What a nanobody needs to grip a lysine-rich helical site

The most distinctive feature of this site is a lysine, a long side chain with a positive charge at its tip, where several parts of the nanobody meet. It belongs to an AsnC family transcriptional regulator, one of a family of DNA-binding proteins that control genes in prokaryotes; the sequence shown may be one domain of it. The binder is a nanobody, a single antibody domain that reaches its target mainly through three loops, CDR1, CDR2 and CDR3. Structures and binding effects here are all computed, not measured, and may be wrong.

Target sequence: MIMKITTKTRYAVRALYRLASYKGGEATLKEIARREGISVKYLEHIFPALVKNGMIESSRGLKGGYKLKRKLSEISLMEIIRAVGEGVFVSECVEDNKLFDCPFENLCEAEKFWKRVRKRIEKVFESTKLEENQ
Starting nanobody: QVQLQESGGGLVQPGGSLRLSCAASGRTDGFPYRSWFRQAPGKEREFVAVASLSGGEIFYADSVQGRFTVSRDDAKNTVYLQMNSLKPEDTAVYYCAIENGSDSEPYEEYWGQGTQVTVSS

A model of the two together, with the target as the first chain:
């Protein structure tokens, strides 16, 4: 199975990189959206989750502005995936959302294998920061 | 300068379906984004979906994912919201909006007047 990073996660990553490119890590949401070619309304939909999870904060002096709360080297890909309400999907039998009933649940050796694969992938995403130190 | 006309709202039973339309007219060049929002009585306006007509990307709020589908008819400059498996919680006034995409011009957005959707048993 080939894994995909969803568009919601990709847009969150793009928005964080763009925000970091401004002086002080601070910009309006509209400026970020327009520079990245993303709908302002869509960024308005996803930014609250990034605030709630401590990656950015509302700017005090800039209406509709946000500021990085953490360095990009401190933000993992897995944190972003979780913040936007997504998970790592490798097989329907091991997905956390339970949209699929496997008749062999808990008795399937393949299920145990896919759980092990998912955990290894999650560890890679947890250790992968948006930016390397240095 | 841009006008939006929603239609297709109405009263339906739980589990039913409706299709909303949003016809755009006027100067829509440079306005690639179409979105749907809704507002229930006494609640804040809520994001439902957004479509990029230039890139073809469509995104949905989690509460409607899998039940609602956005489609378009470019010849009529119209986008649709197909709403299936409707629930009482979907009762709201539904608004469509249009946004420009140019970074060399001020941000602009325009809204329709809204169409009422009521889901009741």
């Amino acid at each position: 199975m080939i894994m995909k990073i969803t568009t919601k996660t990709r847009y969150a990553v793009r928005a964080l990189y763009r925000l970091a490119s401004y002086k002080g890590g601070e910009a309006t949401l509209k400026e970020i959206a327009r520079r990245e070619g993303i709908s302002v309304k869509y960024l308005e939909h996803i930014f609250p989750a990034l605030v709630k999870n401590g990656m950015i904060e509302s700017s005090r002096g800039l209406k509709g502005g946000y500021k990085l709360k953490r360095k990009l080297s401190e933000i993992s890909l897995m944190e972003i995936i979780r913040a936007v309400g997504e998970g790592v999907f490798v097989s329907e039998c091991v997905e956390d959302n339970k949209l699929f009933d496997c008749p062999f649940e808990n008795l399937c050796e393949a299920e145990k294998f896919w759980k092990r694969v998912r955990k290894r992938i999650e560890k890679v995403f947890e250790s992968t920061k948006l930016e390397e130190n240095q | 300068q841009v006008q939006l006309q929603e239609s297709g709202g109405g009263l339906v039973q739980p589990g039913g379906s409706l299709r909303l339309s949003c016809a755009a007219s006027g100067r829509t060049d440079g306005f690639p984004y179409r979105s749907w929002f809704r507002q229930a009585p006494g609640k804040e306006r809520e994001f439902v979906a957004v479509a990029s007509l230039s890139g073809g990307e469509i995104f949905y709020a989690d509460s409607v994912q899998g039940r609602f589908t956005v489609s378009r008819d470019d010849a009529k400059n119209t986008v649709y919201l197909q709403m299936n498996s409707l629930k009482p919680e979907d009762t709201a006034v539904y608004y469509c909006a249009i946004e420009n995409g140019s970074d060399s011009e001020p941000y602009e957005e325009y809204w329709g007047q809204g169409t009422q959707v009521t889901v009741s048993s």

Numbering runs sequentially along each chain. The lysine is the target's K41. In the starting model, the binder's F37, E99 and W111 pack on it, E109 forms a salt bridge with it, and R45 sits close by with the same charge. Around it lie the target's G37, I38 and S39 in a loop, and R10, Y11, K30, R34 and Y42 in helices. Each mutant below is compared with the running best, which at first is the starting nanobody.

Q: The first mutation is E99→S in CDR3. E99 hydrogen-bonds to the target's S39 and to the backbone of V40, and packs on K41. What happens with serine?

A: The mutant is a much poorer predicted binder, so E99 stays. The model offers no reliable placement for S99. A likely reason is that serine is shorter and has no negative charge to set near K41.

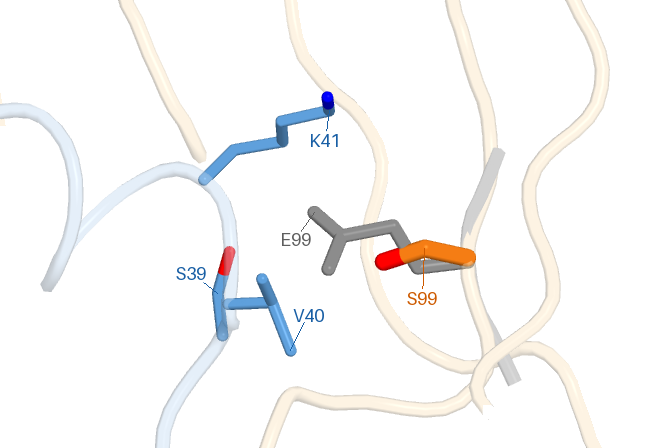
Close-up of E99→S, laid onto the earlier design's pose, with the old side chain in gray, the new one in orange and the target's S39, V40 and K41 in blue. Only one of the repeated predictions is pictured each time, with dashes for its possible hydrogen bonds; the text goes by what most predictions agree on, which may be fewer bonds.

Q: The next mutant combines Y33→N in CDR1 with S102→T and E105→K in CDR3. Y33 hydrogen-bonds to the backbone of G37 and packs on I38 and S39; S102 and E105 each hydrogen-bond to R34 through their own backbone. Does the trio help?

A: It is predicted to diminish binding greatly, and the running best is unchanged. None of the three new residues can be placed with confidence. N33 lacks an aromatic ring and K105 brings a positive charge towards R34, so either may contribute, but the trio cannot be separated.

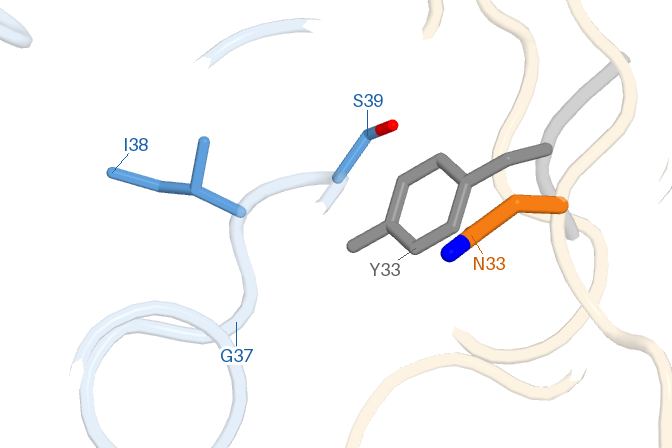
Close-up of Y33→N with the target's G37, I38 and S39.

Q: Now Y33→R is joined by G101→D and E105→D. Y33 has the loop contacts just described, G101 only grazes R34, and E105 offers R34 its backbone hydrogen bond. How does this mutant compare?

A: It underperforms in silico by a wide margin and is set aside. The new contacts are too uncertain to read. Arginine swaps an aromatic ring for a charged chain, which may suit the G37–S39 loop poorly, though the blame could lie with any of the three mutations.

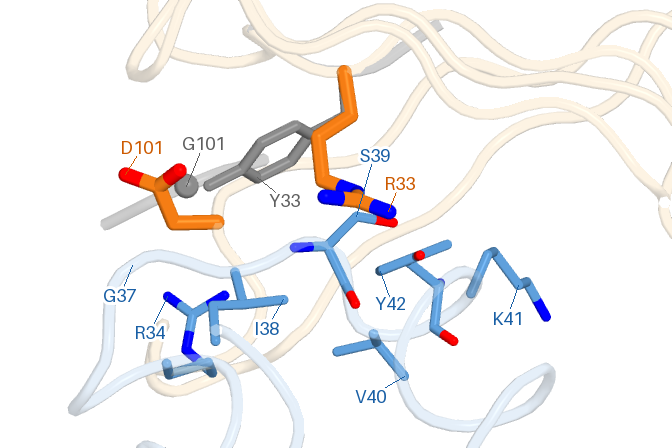
Close-up of Y33→R and G101→D, laid onto the earlier design's pose, with the target's R34, G37, I38, S39, V40, K41 and Y42.

Q: I58→T changes a CDR2 residue that has no steady contact with the target. Does a smaller, more polar side chain matter there?

A: Predicted binding is weaker, so I58 remains. The new pose is not dependable, and the contacts do not explain the loss, since I58 had none to lose.

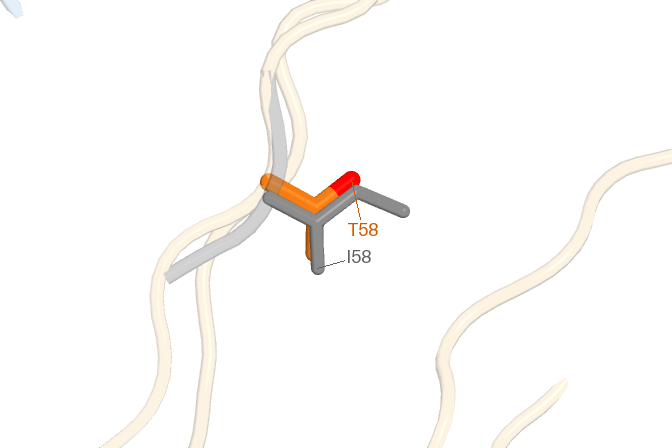
Close-up of I58→T, with no target residue near enough to be drawn.

Q: Y107→P alters a CDR3 tyrosine that packs on the target's K30, R34 and V40. Can proline stand in?

A: The mutation is expected to hurt badly, and Y107 is kept. P107 has no trustworthy modelled position. Proline is smaller and has no aromatic ring, so it probably covers these residues less well.

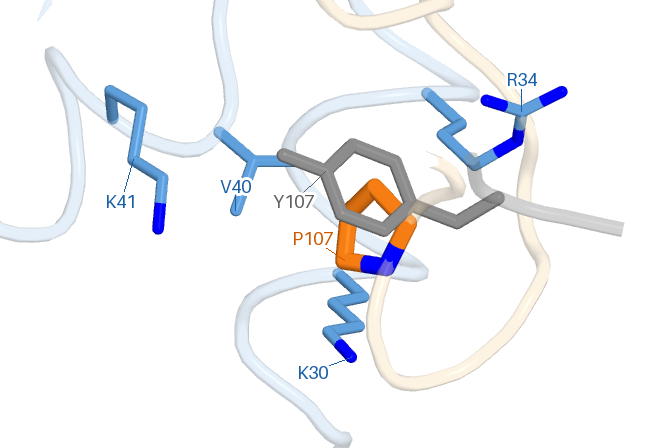
Close-up of Y107→P, laid onto the earlier design's pose, with the target's K30, R34, V40 and K41.

Q: E57→Y, in CDR2, replaces a glutamate that forms a salt bridge with R10 and a hydrogen bond to Y11. Is a large aromatic residue a fair trade?

A: Far from it, according to the prediction: binding is much weaker, and E57 stays. Y57 lacks a settled pose. Tyrosine carries no negative charge, so the salt bridge with R10 cannot form, which is the likeliest cause.

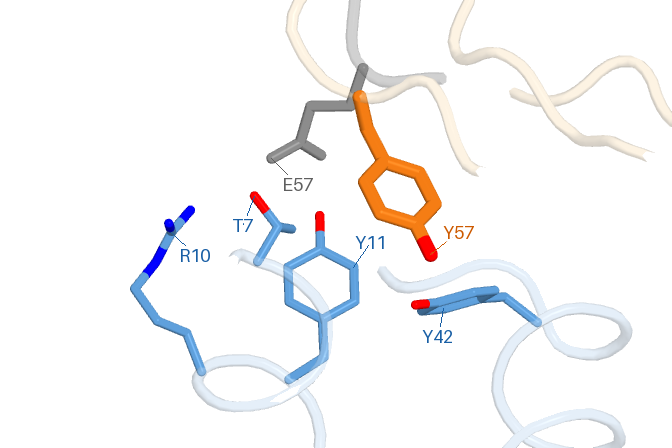
Close-up of E57→Y, laid onto the earlier design's pose, with the target's T7, R10, Y11 and Y42.

Q: Y33→G is tried alone. It takes away the side chain that packs on I38 and S39 and bonds to the backbone of G37. What follows?

A: This mutant is a far poorer predicted binder, and Y33 is retained. The model cannot say with confidence where G33 lies. Glycine has no side chain to cover the loop, which probably accounts for the drop.

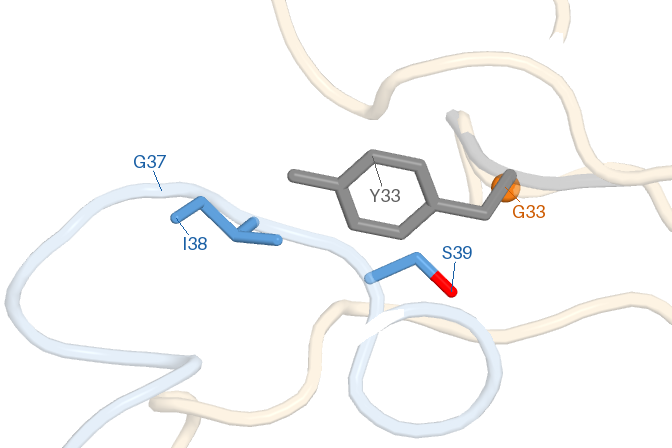
Close-up of Y33→G, laid onto the earlier design's pose, with the target's G37, I38 and S39.

Q: Three mutations arrive together: Y33→F, F59→V and Y107→D. Y33 touches G37, I38 and S39; F59, in CDR2, packs on T7, Y11 and Y42; Y107 packs on K30, R34 and V40. Does the set improve matters?

A: Predicted binding is much weaker, and none of the three is carried forward. The altered contacts are left unresolved. Valine is smaller than phenylalanine and aspartate has no ring, so lost packing is a plausible cause, but this mutant alone cannot say at which position.

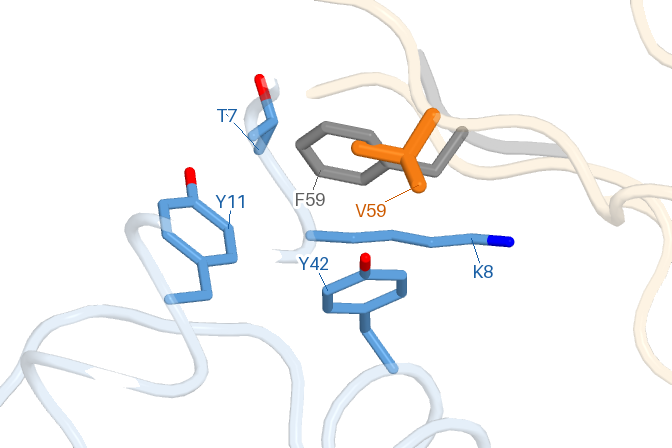
Close-up of F59→V with the target's T7, K8, Y11 and Y42.

Q: Another triple mutant has Y33→R, S102→T and Y107→N. The residues replaced are the tyrosine on the G37–S39 loop, the serine whose backbone bonds to R34, and the tyrosine packed on K30, R34 and V40. What is the result?

A: It falls far behind the running best in silico, which stands. Again no firm contacts can be assigned. Two aromatic rings disappear at once, a likely handicap, although the share of each mutation is unknown.

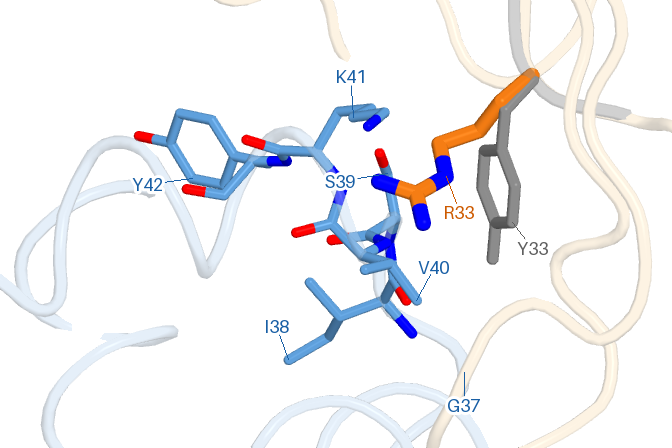
Close-up of Y33→R, laid onto the earlier design's pose, with the target's G37, I38, S39, V40, K41 and Y42.

Q: N100→W puts a large aromatic residue in CDR3 where a small polar one hydrogen-bonds to R34. Is the extra surface useful?

A: The mutation is expected to hurt, and N100 stays. W100 has no well-defined pose. Tryptophan's bulk may simply be hard to fit in a spot that held asparagine.

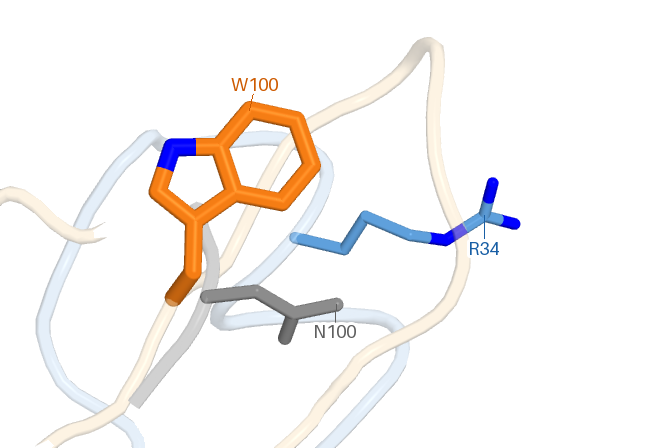
Close-up of N100→W with the target's R34.

Q: The next mutant carries F59→M in CDR2 with G101→V and D103→Q in CDR3. F59 packs on T7, Y11 and Y42, G101 only grazes R34, and D103 packs on R34. Do these changes pay off together?

A: They are predicted to boost binding, and all three join the running best. M59 packs on K8, Y42 and H45; V101 packs on A33, G37 and I38; Q103 hydrogen-bonds to R34 through its backbone and to the backbone of R35 through its side chain. The hydrogen bonds from N100, S102 and E105 to R34 are lost. The added nonpolar contact of V101 may help outweigh them, but the gain belongs to the set.

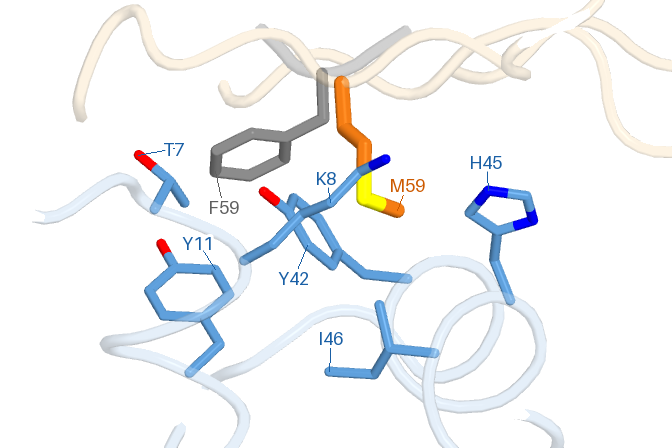
Close-up of F59→M with the target's T7, K8, Y11, Y42, H45 and I46.

Q: With M59, V101 and Q103 in place, E109→H alters the CDR3 glutamate that forms a salt bridge with K41. Can histidine take over?

A: The mutant does far worse in the prediction, so E109 stays. H109 has no clear modelled contacts. Histidine has no negative charge to pair with the lysine, the probable reason.

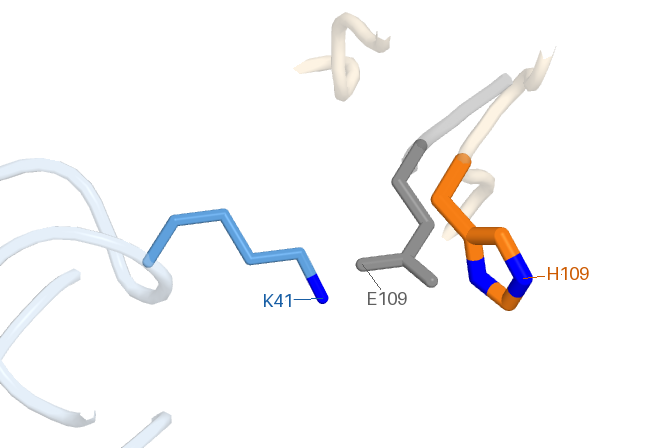
Close-up of E109→H, laid onto the earlier design's pose, with the target's K41.

Q: E109→P tests the same position and the same salt bridge with K41. How does proline do?

A: Predicted binding is again much weaker, and the running best holds. P109 cannot be placed reliably. Like histidine, proline offers K41 no negative charge.

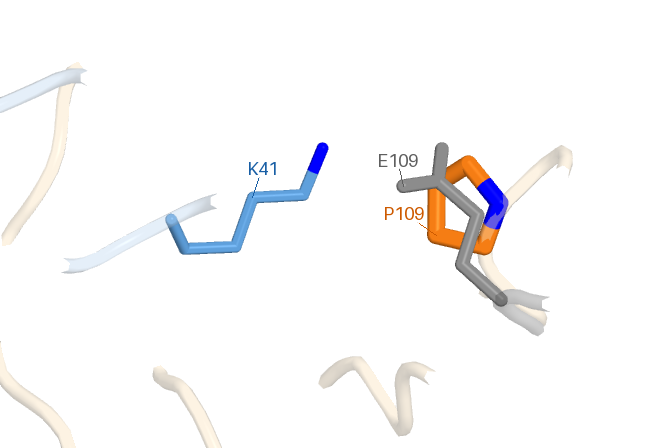
Close-up of E109→P, laid onto the earlier design's pose, with the target's K41.

Q: E109→D swaps the glutamate bridged to K41 for a shorter acid. Does the length matter?

A: The mutant outperforms the running best in silico and replaces it. D109 keeps the salt bridge and also packs on K41, while the binder's A97 now packs on that lysine and Y107 hydrogen-bonds to it. The retained charge, with closer contact around K41, probably explains the gain.

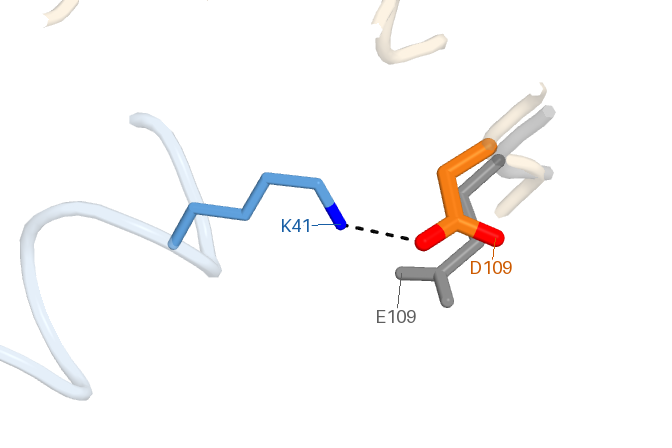
Close-up of E109→D with the target's K41.

Q: Y33→F, on its own this time, removes only the hydroxyl of the tyrosine that bonds to the backbone of G37 and packs on I38 and S39. Is that hydroxyl needed?

A: Apparently not: the mutant is a better predicted binder, and F33 is carried forward. F33 packs on G37, I38 and S39. The ring is kept, and nonpolar packing seems to make up for the lost hydrogen bond.

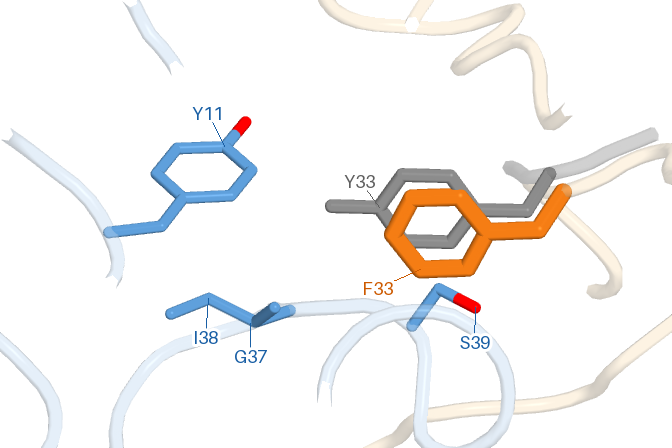
Close-up of Y33→F with the target's Y11, G37, I38 and S39.

Q: F31→Y adds a hydroxyl to a CDR1 residue with no steady target contact. Does it find a partner?

A: Predicted binding is about level, so F31 stays. Y31 makes no steady contact either. Y107 loses its hydrogen bond to K41, without a clear effect on the prediction.

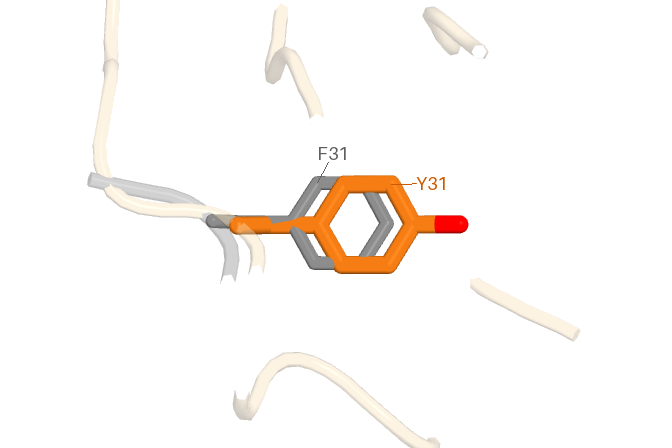
Close-up of F31→Y, with no target residue near enough to be drawn.

Q: S35→A, also in CDR1, removes the hydroxyl of a serine that only grazes K41. Is so small a change tolerated?

A: It is predicted to diminish binding severely, and S35 is kept. A35 has no steady target contact. So slight a lost touch does not explain so large a drop.

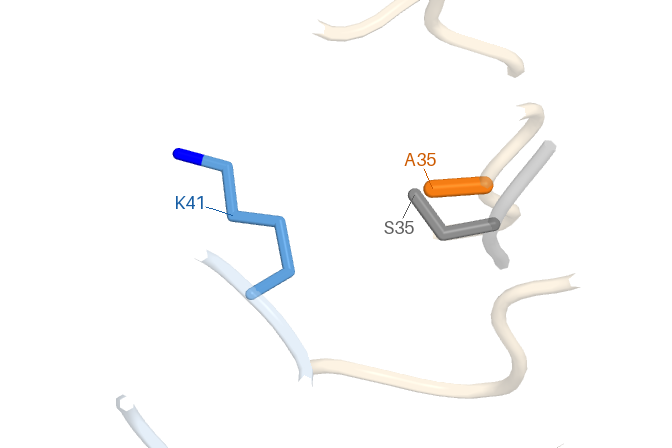
Close-up of S35→A with the target's K41.

The overall best is therefore the mutant that carries Y33→F, F59→M, G101→V, D103→Q and E109→D. It is a far better predicted binder than the starting nanobody, though its modelled interface earns only moderate confidence.

Final nanobody: QVQLQESGGGLVQPGGSLRLSCAASGRTDGFPFRSWFRQAPGKEREFVAVASLSGGEIMYADSVQGRFTVSRDDAKNTVYLQMNSLKPEDTAVYYCAIENVSQSEPYEDYWGQGTQVTVSS

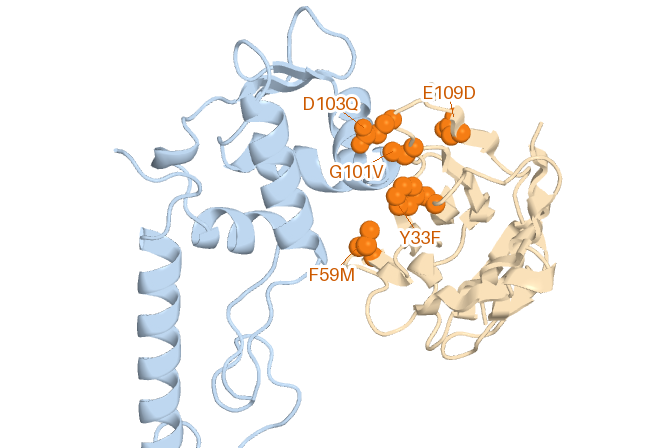
The whole final complex, with the target in pale blue, the binder in pale orange and the side chains that differ from the start as orange spheres.

What does this target want from a binder? The predictions favor negative charge facing its positive residues. Position 109 needs an acid for K41, with aspartate favored over glutamate, while histidine and proline are to be avoided. E99 also serves K41 and its neighbors, and E57 pairs with R10; their single replacements, serine and tyrosine, are both predicted to be costly.

The G37–S39 loop favors an aromatic side chain at position 33, phenylalanine over tyrosine. Glycine fails there alone, while asparagine and arginine were tried only in company. Y107 is best kept aromatic: proline is predicted to hurt, and aspartate and asparagine appear only in losing combinations. M59, V101 and Q103 are favored as a set, with no separate credit. Tryptophan at 100 is best avoided, as are changes to I58 and S35, even though contacts do not explain those two. F37, F47, D62 and W111 also touch the target in the final model, but no mutation tests them.